The target is a bacterial polymerase beta nucleotidyltransferase domain-containing protein.

Its sequence, possibly a single domain: MNKIIYLISTHINIFELFTEVYIFGSIVKNSEFPNDIDLLLVYEEYTKEIENEKNIIDEFLATLFKLEIDITLLSEKELMQTNFLEKISFNYQKLK

Our starting nanobody, numbered sequentially along the chain: QVQLQESGGGLVQAGGSLRLSCAASGTTISDKAAGWYRQAPGKEREFVAAIDSKGYALYADSVKGRFTISRDNAKNTVYLQMNSLKPEDTAVYYCAVEDVDVRLGNFSTYWGQGTQVTVSS

Predicted structure:
Amino acid sequence: MNKIIYLISTHINIFELFTEVYIFGSIVKNSEFPNDIDLLLVYEEYTKEIENEKNIIDEFLATLFKLEIDITLLSEKELMQTNFLEKISFNYQKLK
Amino acid sequence: QVQLQESGGGLVQAGGSLRLSCAASGTTISDKAAGWYRQAPGKEREFVAAIDSKGYALYADSVKGRFTISRDNAKNTVYLQMNSLKPEDTAVYYCAVEDVDVRLGNFSTYWGQGTQVTVSS
């Protein structure tokens, strides 16, 4: 298991407000030295708490890994409507 | 050699408070993330709180508003202030320090030995 993915998984509780969490991009394609970390966070209904929590997660992980964190926020409806997972060719690991 | 020494645990009545300390030696924690985890009998170790080197803190939902993580870099120490304690907070609490540098491939997690917190009704 990639060490970055493992360490994120040990903190999976930080994503409690989100219904699904995916990691994708170069880290999933077996890069051991990614330039950034790509996350997809999926929520059911938008709230101010969702936006606040996304920003906290962004800052914490960026500081922990000393890397840029690139967060995509989608509702469950938007996830289906945009075909986002298909557009990344199903190159992801679902964390939650 | 890196060592983390927890202290401050004990027996407390529900509604009470405890302050846990985690003193580090063998490394400087000022540029590292630190955290607290807990393990109750028969359960897996679970995340409680973390603080990064810039002072950003994250909490498990079960402790938000009751627990506060902090750091004192001059003392090389991390704290967990636990208020409004409940019987379900009863666990062994572990300190962890994350020494991470992705560009250098460094992923070291240091653990303490744990300190018992028991909350009675």
């Amino acid at each position: 298991m990639n060490k970055i993915i493992y360490l994120i998984s040990t903190h999976i509780n930080i994503f409690e407000l989100f219904t699904e969490v995916y990691i994708f991009g170069s880290i999933v394609k077996n890069s051991e030295f990614p330039n950034d970390i790509d996350l997809l966070l999926v929520y059911e209904e938008y709230t101010k708490e969702i936006e606040n929590e996304k920003n906290i997660i962004d800052e914490f992980l960026a500081t922990l890994f000393k890397l840029e964190i690139d967060i995509t926020l989608l509702s469950e409806k938007e996830l289906m409507q945009t075909n986002f997972l298909e557009k990344i060719s199903f190159n992801y690991q679902k964390l939650k | 050699q890196v060592q983390l020494q927890e202290s401050g645990g004990g027996l407390v009545q529900a509604g009470g408070s405890l302050r846990l300390s985690c003193a580090a030696s063998g490394t400087t924690i000022s540029d590292k993330a630190a955290g607290w985890y807990r393990q109750a009998p028969g359960k897996e170790r679970e995340f409680v709180a973390a603080i990064d080197s810039k002072g950003y803190a994250l909490y498990a939902d079960s402790v938000k508003g009751r627990f506060t993580i902090s750091r004192d870099n001059a003392k090389n120490t991390v704290y967990l202030q636990m208020n409004s304690l409940k019987p379900e907070d009863t666990a062994v609490y572990y300190c962890a320090v994350e020494d991470v540098d992705v560009r250098l491939g460094n992923f070291s997690t240091y653990w303490g030995q744990g300190t018992q917190v028991t909350v009675s009704s």

Every structure and outcome we discuss is computed, and none is measured in an assay.

## Variant 1: V100I

We begin in the binder's CDR3 loop with V100I. Val100 rests against target Leu64 and Phe65, with a backbone hydrogen bond to Lys66. Judged against the starting design, our reference, the predicted hold is neither firmer nor looser, so we keep valine. Isoleucine preserves those contacts and reaches target Leu7, as does binder Phe107. There seems to be room for an extra methyl group, but little reward.

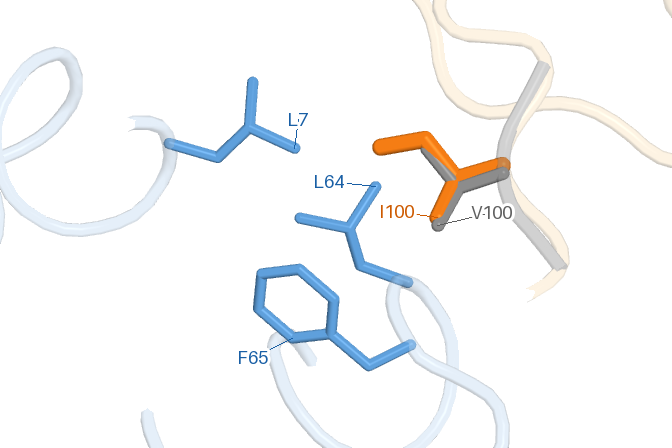
V100I beside target Leu7, Leu64 and Phe65, with the old side chain gray, the new one orange and target residues blue. These views use one predicted model apiece and draw its polar contacts as dashes; some don't hold up in repeat predictions, and the text doesn't count them.

## Variant 2: A50S, K54P, E98Q, R103G

Now take four replacements together. Binder Ala50, Lys54 and Glu98 lie against target Phe60, Thr63 and Leu64 respectively, while Arg103 grazes target Phe33. With these in place, predicted binding is far weaker. No reliable bound arrangement emerges. Proline might distort CDR2, but we cannot single it out.

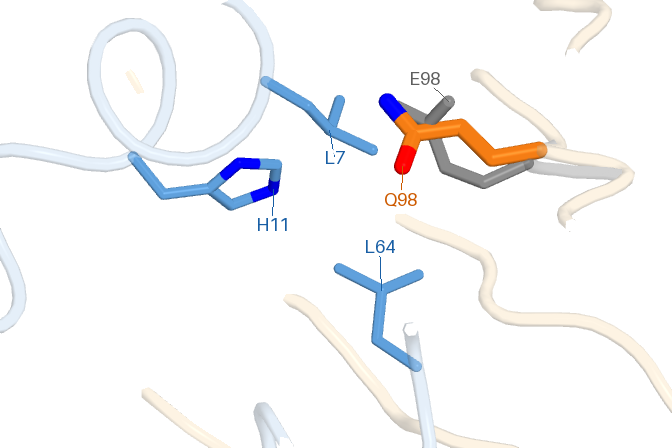
E98Q, overlaid on the reference pose, near target Leu7, His11 and Leu64.

## Variant 3: V100E

V100E puts an acid where valine meets target Leu64 and Phe65. Were the binder to take this on, we would expect a large loss of binding. Its placement becomes uncertain, plausibly because burying a charge among hydrophobic side chains is costly.

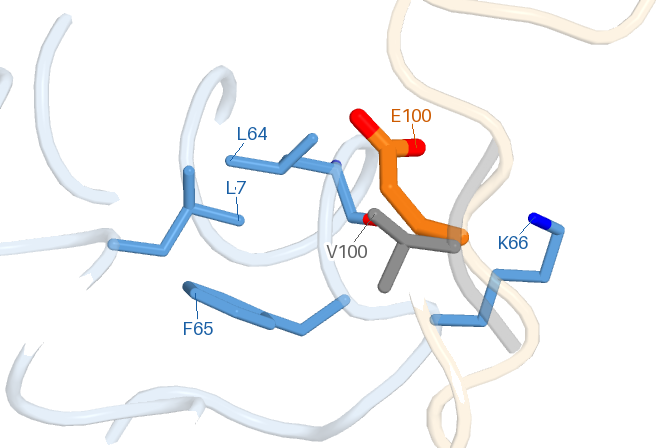
V100E, overlaid on the reference pose, near target Leu64, Phe65 and Lys66.

## Variant 4: F107S

Further along CDR3, F107S removes a ring that touches target Lys3, Ile4 and Phe65. Against the reference, the modelled hold is looser. We have no dependable new contacts, but serine is probably too short and polar to cover this patch.

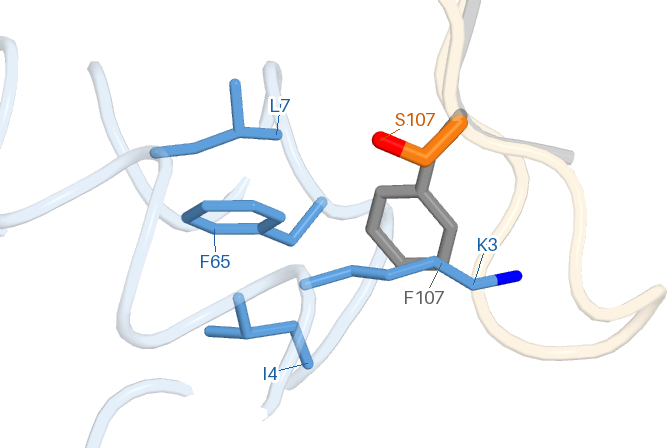
F107S with target Lys3, Ile4 and Phe65.

## Variant 5: I51W

In CDR2, Ile51 only brushes target Phe60. With tryptophan there, computed binding is weaker, and the complex is poorly defined. So faint a contact explains little; perhaps the bulky ring disturbs the loop itself.

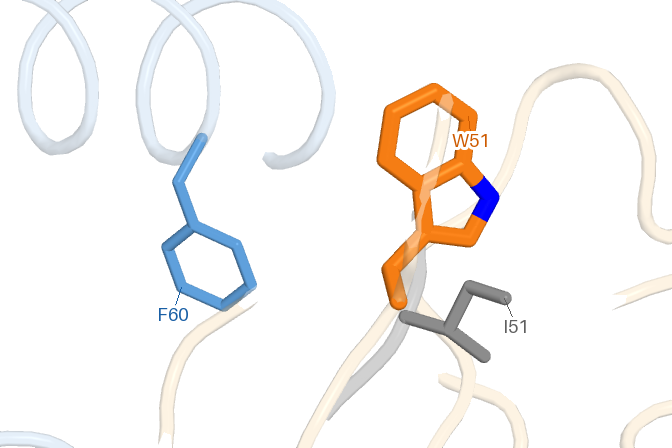
I51W with target Phe60.

## Variant 6: Y56Q, L58Y, V100N, R103L

These replacements span both loops. Binder Tyr56 meets target Glu59, and Leu58 nestles among target Ile14, Ile56 and Phe60. Val100 contacts target Leu64 and Phe65, while Arg103 skims target Phe33. Adopting the set would bring a large predicted loss, with no convincing complex. Crowding at 58 or polarity at 100 could each contribute.

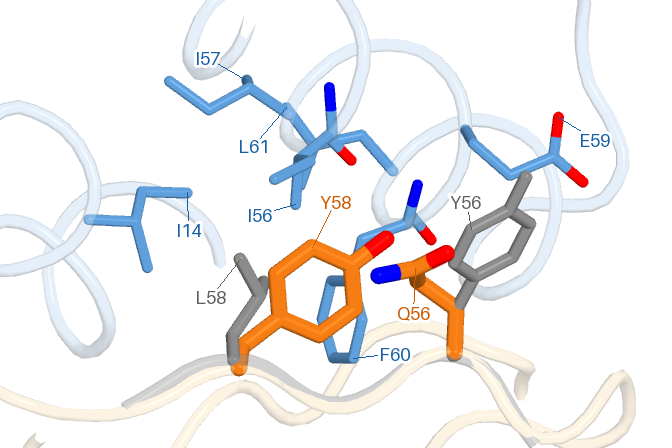
L58Y and Y56Q, overlaid on the reference pose, near target Ile14, Ile56, Glu59 and Phe60.

## Variant 7: Y56F, L58Y, R103D, F107L

Here binder Tyr56, Leu58 and Arg103 change again, joined by Phe107, which covers target Lys3, Ile4 and Phe65. Judged against the reference, the predicted hold is far looser, and the geometry is unresolved. L58Y appears in both this set and the previous one, which raises suspicion without isolating it.

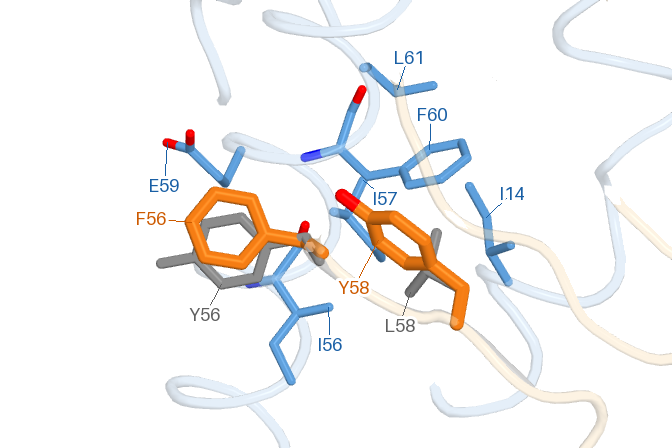
L58Y and Y56F, overlaid on the reference pose, near target Ile14, Ile56, Glu59 and Phe60.

## Variant 8: V102I

V102I adds one carbon to a CDR3 valine seated among target Ile4, Phe65 and Leu67. With it in place, modelled binding is weaker. There is no trustworthy structure to inspect, but valine may already fill the available space.

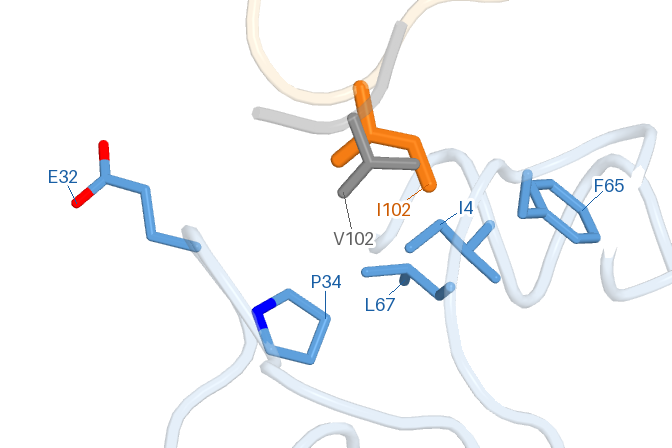
V102I with target Ile4, Phe65 and Leu67.

## Variant 9: G105V

Gly105, in CDR3, makes only glancing contact with target Phe33. Were it to become valine, we would expect a large loss of binding. The binder finds no clear seat, and the loop may need glycine's small size or backbone freedom.

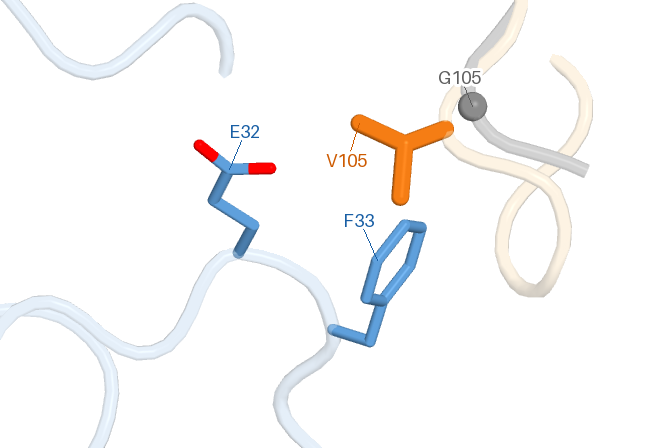
G105V, overlaid on the reference pose, near target Glu32 and Phe33.

## Variant 10: T28S

T28S trims a CDR1 threonine with no lasting target contact. The computed hold is about as firm as the reference's, so threonine stays. Serine makes no consistent contact either, which probably explains the indifference.

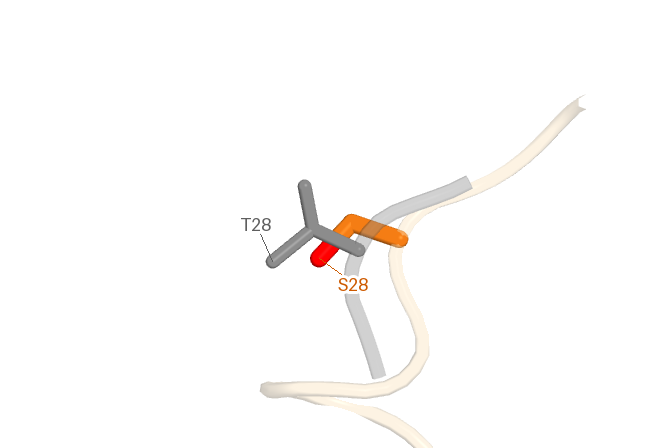
T28S, with no target residue near enough to draw.

## Variant 11: V100Y

What about an aromatic ring where binder Val100 meets target Leu64 and Phe65? With V100Y in place, predicted binding is far weaker, without a credible pose. Taken with isoleucine and glutamate, this suggests a hydrophobic site of limited size.

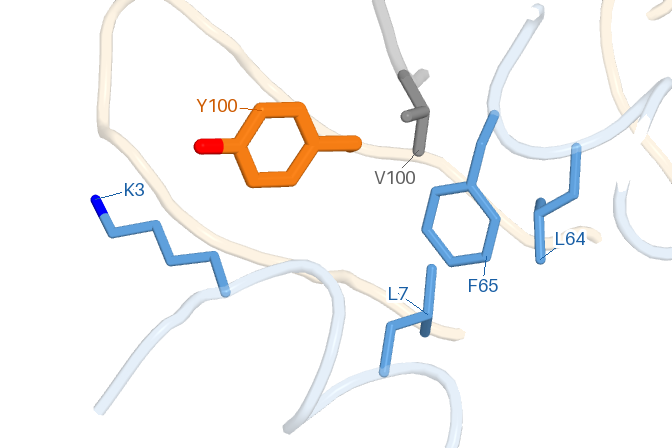
V100Y with target Leu7, Leu64 and Phe65.

## Variant 12: I51V, D52N, V100K, V102K

Binder Ile51 grazes target Phe60, Asp52 contacts target Phe60 and Thr63, and the two valines together cover target Ile4, Leu64, Phe65 and Leu67. Taking on all four replacements would mean a predicted loss. The new contacts are uncertain; two charges on a hydrophobic patch are a plausible but unproven cause.

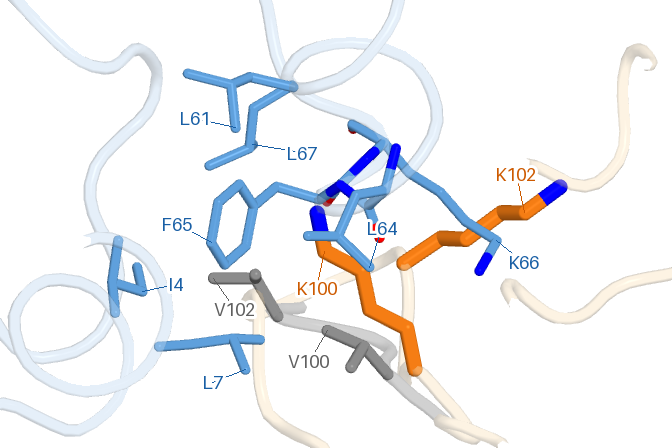
V100K and V102K, overlaid on the reference pose, near target Ile4, Leu64, Phe65 and Leu67.

## Variant 13: Y56R, E98Q, V100I, S108N

In the starting design, Tyr56 leans on target Glu59, Glu98 on target Leu64, and Val100 on target Leu64 and Phe65. Binder Ser108 has no regular partner. Judged against that reference, this variant's predicted hold is far firmer, and we carry all four replacements forward.

Arg56 still lies along target Glu59, and now hydrogen-bonds to its backbone and to Thr63. Gln98 and Ile100 retain their predecessors' packing, and Asn108 stays unengaged. In the framework, Tyr37 adds packing against target His11, and Phe47 gains a backbone hydrogen bond to target Asn13. Two contacts go: position 100's bond to target Lys66, and Leu58's contact with target Ile56.

Why the gain? Arginine's hydrogen bonds may help, as may removing a charge beside target Leu64. V100I alone made little difference, but we cannot divide the credit here.

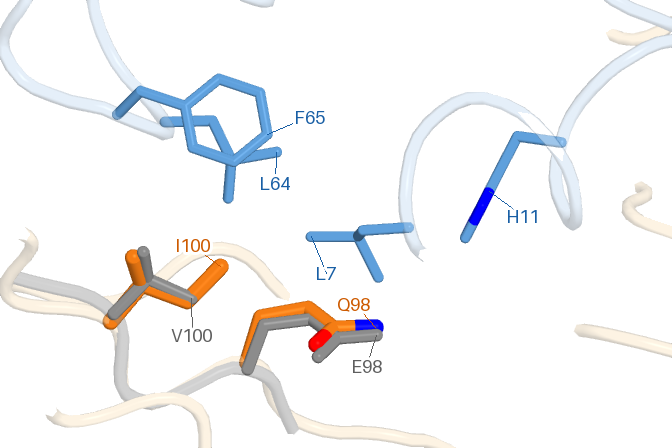
V100I and E98Q with target Leu7, His11, Leu64 and Phe65.

## Variant 14: F107L

In our new reference, Phe107 sits against target Lys3 and Ile4. With leucine in its place, computed binding is far weaker, and no reliable complex forms. Hydrophobicity alone seems insufficient; leucine, like serine, may lack the reach.

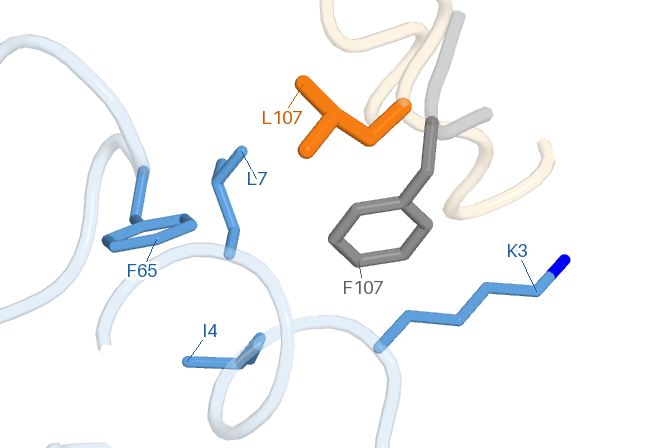
F107L, overlaid on the reference pose, near target Lys3, Ile4 and Phe65.

## Variant 15: A33V

Ala33, in CDR1, scarcely reaches target Phe60 and Leu64. Giving the binder A33V brings a predicted improvement, and this becomes the reference.

Valine presses against target Phe60, Thr63 and Leu64, probably filling a gap. Binder Asp101 now meets target Lys66, and Val102 forms a backbone-to-backbone hydrogen bond with target Phe65. These gains apparently outweigh the costs: Asp52 leaves target Phe60, Lys54 leaves target Thr63, and binder Asp61 approaches the similarly charged target Glu53.

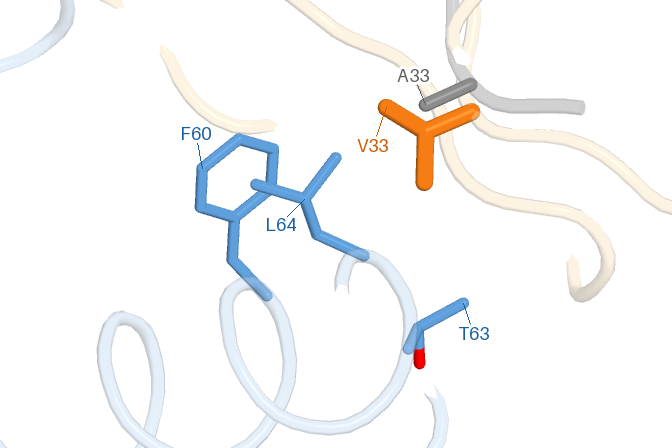
A33V with target Phe60, Thr63 and Leu64.

## Variant 16: D31G, V33M, D101Y, F107G

Binder Asp31 brushes target Lys66, and Asp101 rests on it. Val33 covers target Phe60, Thr63 and Leu64, while Phe107 covers target Lys3 and Ile4. Against the reference, this variant's modelled hold is far looser, with no settled pose. Losing the side chain at 107 fits our earlier losses there, though the other replacements may matter too.

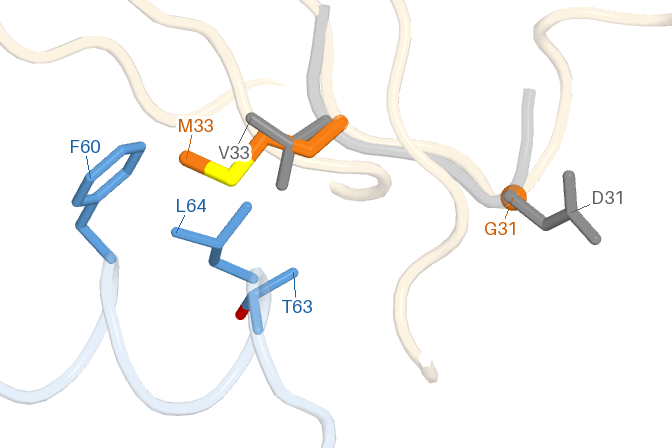
V33M and D31G, overlaid on the reference pose, near target Phe60, Thr63 and Leu64.

## Variant 17: V33A, D52S, R56Y, Q98E

Three reversions accompany D52S. In the reference, Val33, Asp52 and Arg56 all touch target Thr63, Arg56 also forms a salt bridge with target Glu59, and Gln98 meets target Leu64. With these replacements, predicted binding is weaker.

Ala33 again hardly reaches the target, and Glu98 only skims target Leu7 and Leu64. Ser52 and Tyr56 both contact target Phe60, but arginine's polar bonds disappear, as does Phe47's bond to target Asn13. The new packing probably cannot repay those losses.

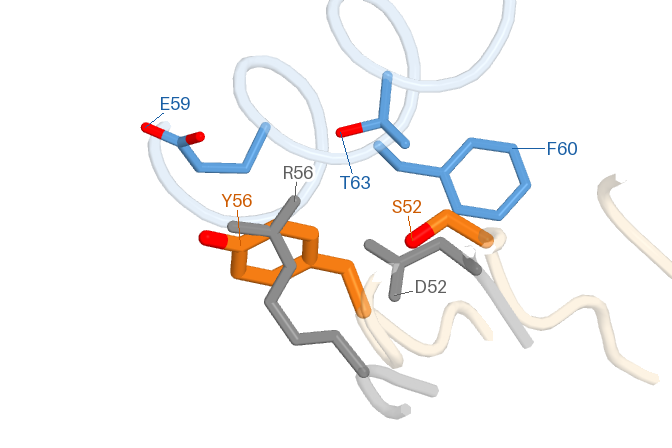
R56Y and D52S with target Glu59, Phe60 and Thr63.

## Variant 18: F107M

F107M swaps the ring against target Lys3 and Ile4 for a flexible chain. Were the binder to adopt it, we would expect essentially no change, so phenylalanine stays. Methionine keeps both contacts, although Ile100 loses touch with target Leu7. Its length may supply the reach that leucine and serine lack.

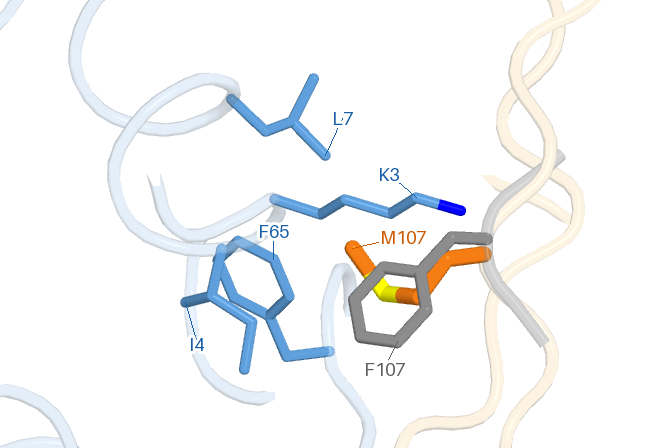
F107M with target Lys3, Ile4 and Leu7.

## Variant 19: A50G, L58T, D101T, R103H

Binder Ala50 and Leu58 share target Phe60, with Leu58 also touching target Ile14 and Ile56. Asp101 and Arg103 meet target Lys66 and Leu67 respectively. Judged against the reference, the predicted hold is far looser, and the arrangement is uncertain. Thinner hydrophobic cover around target Phe60 is one possible cause.

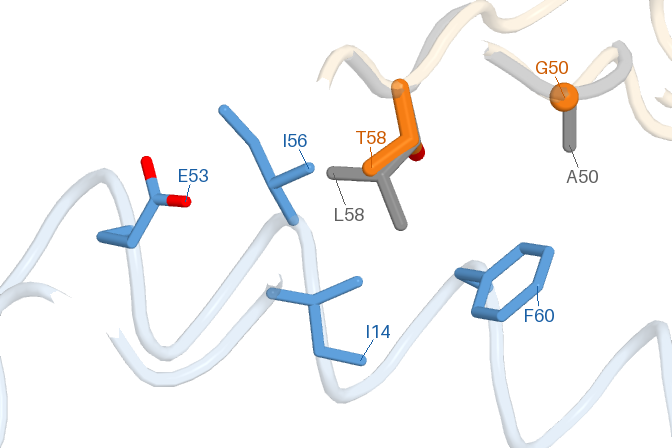
L58T and A50G, overlaid on the reference pose, near target Ile14, Ile56 and Phe60.

## What the predictions favor

Our best design is variant 15, carrying A33V, Y56R, E98Q, V100I and S108N. It is predicted to bind far better than the start, with moderate confidence in its interface.

Its sequence: QVQLQESGGGLVQAGGSLRLSCAASGTTISDKVAGWYRQAPGKEREFVAAIDSKGRALYADSVKGRFTISRDNAKNTVYLQMNSLKPEDTAVYYCAVQDIDVRLGNFNTYWGQGTQVTVSS

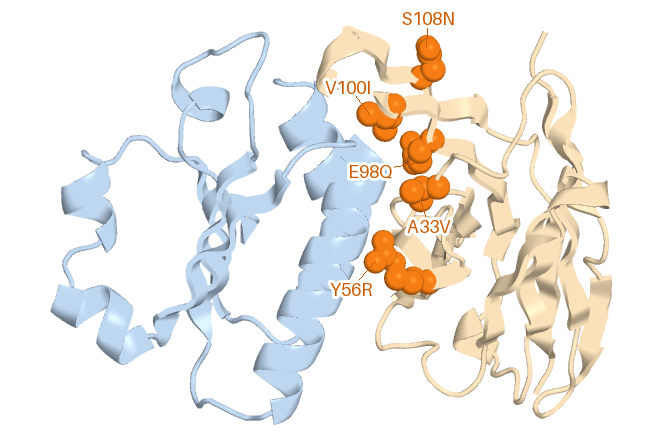
The final complex, with the target pale blue, the binder pale orange and side chains that differ from the start as orange spheres.

So what does this target want? The predictions favor closely fitted hydrophobic side chains: binder Val33, Ala50 and Leu58 around target Phe60, valine or isoleucine at 100 against target Leu64 and Phe65, and valine at 102. Position 107 suits phenylalanine or methionine, reaching target Lys3 and Ile4.

Around that core, they favor a set that includes Arg56 beside target Glu59 and Thr63, and neutral Gln98 beside target Leu64. Framework Tyr37, Phe47 and Lys64 engage target His11, Asn13 and Glu53, though no variant tests them.

They argue against charge or a large ring at 100, extra bulk at 51, 102 or 105, and shorter side chains at 107. Modest added bulk looks most useful where it closes a gap, as valine appears to do at 33.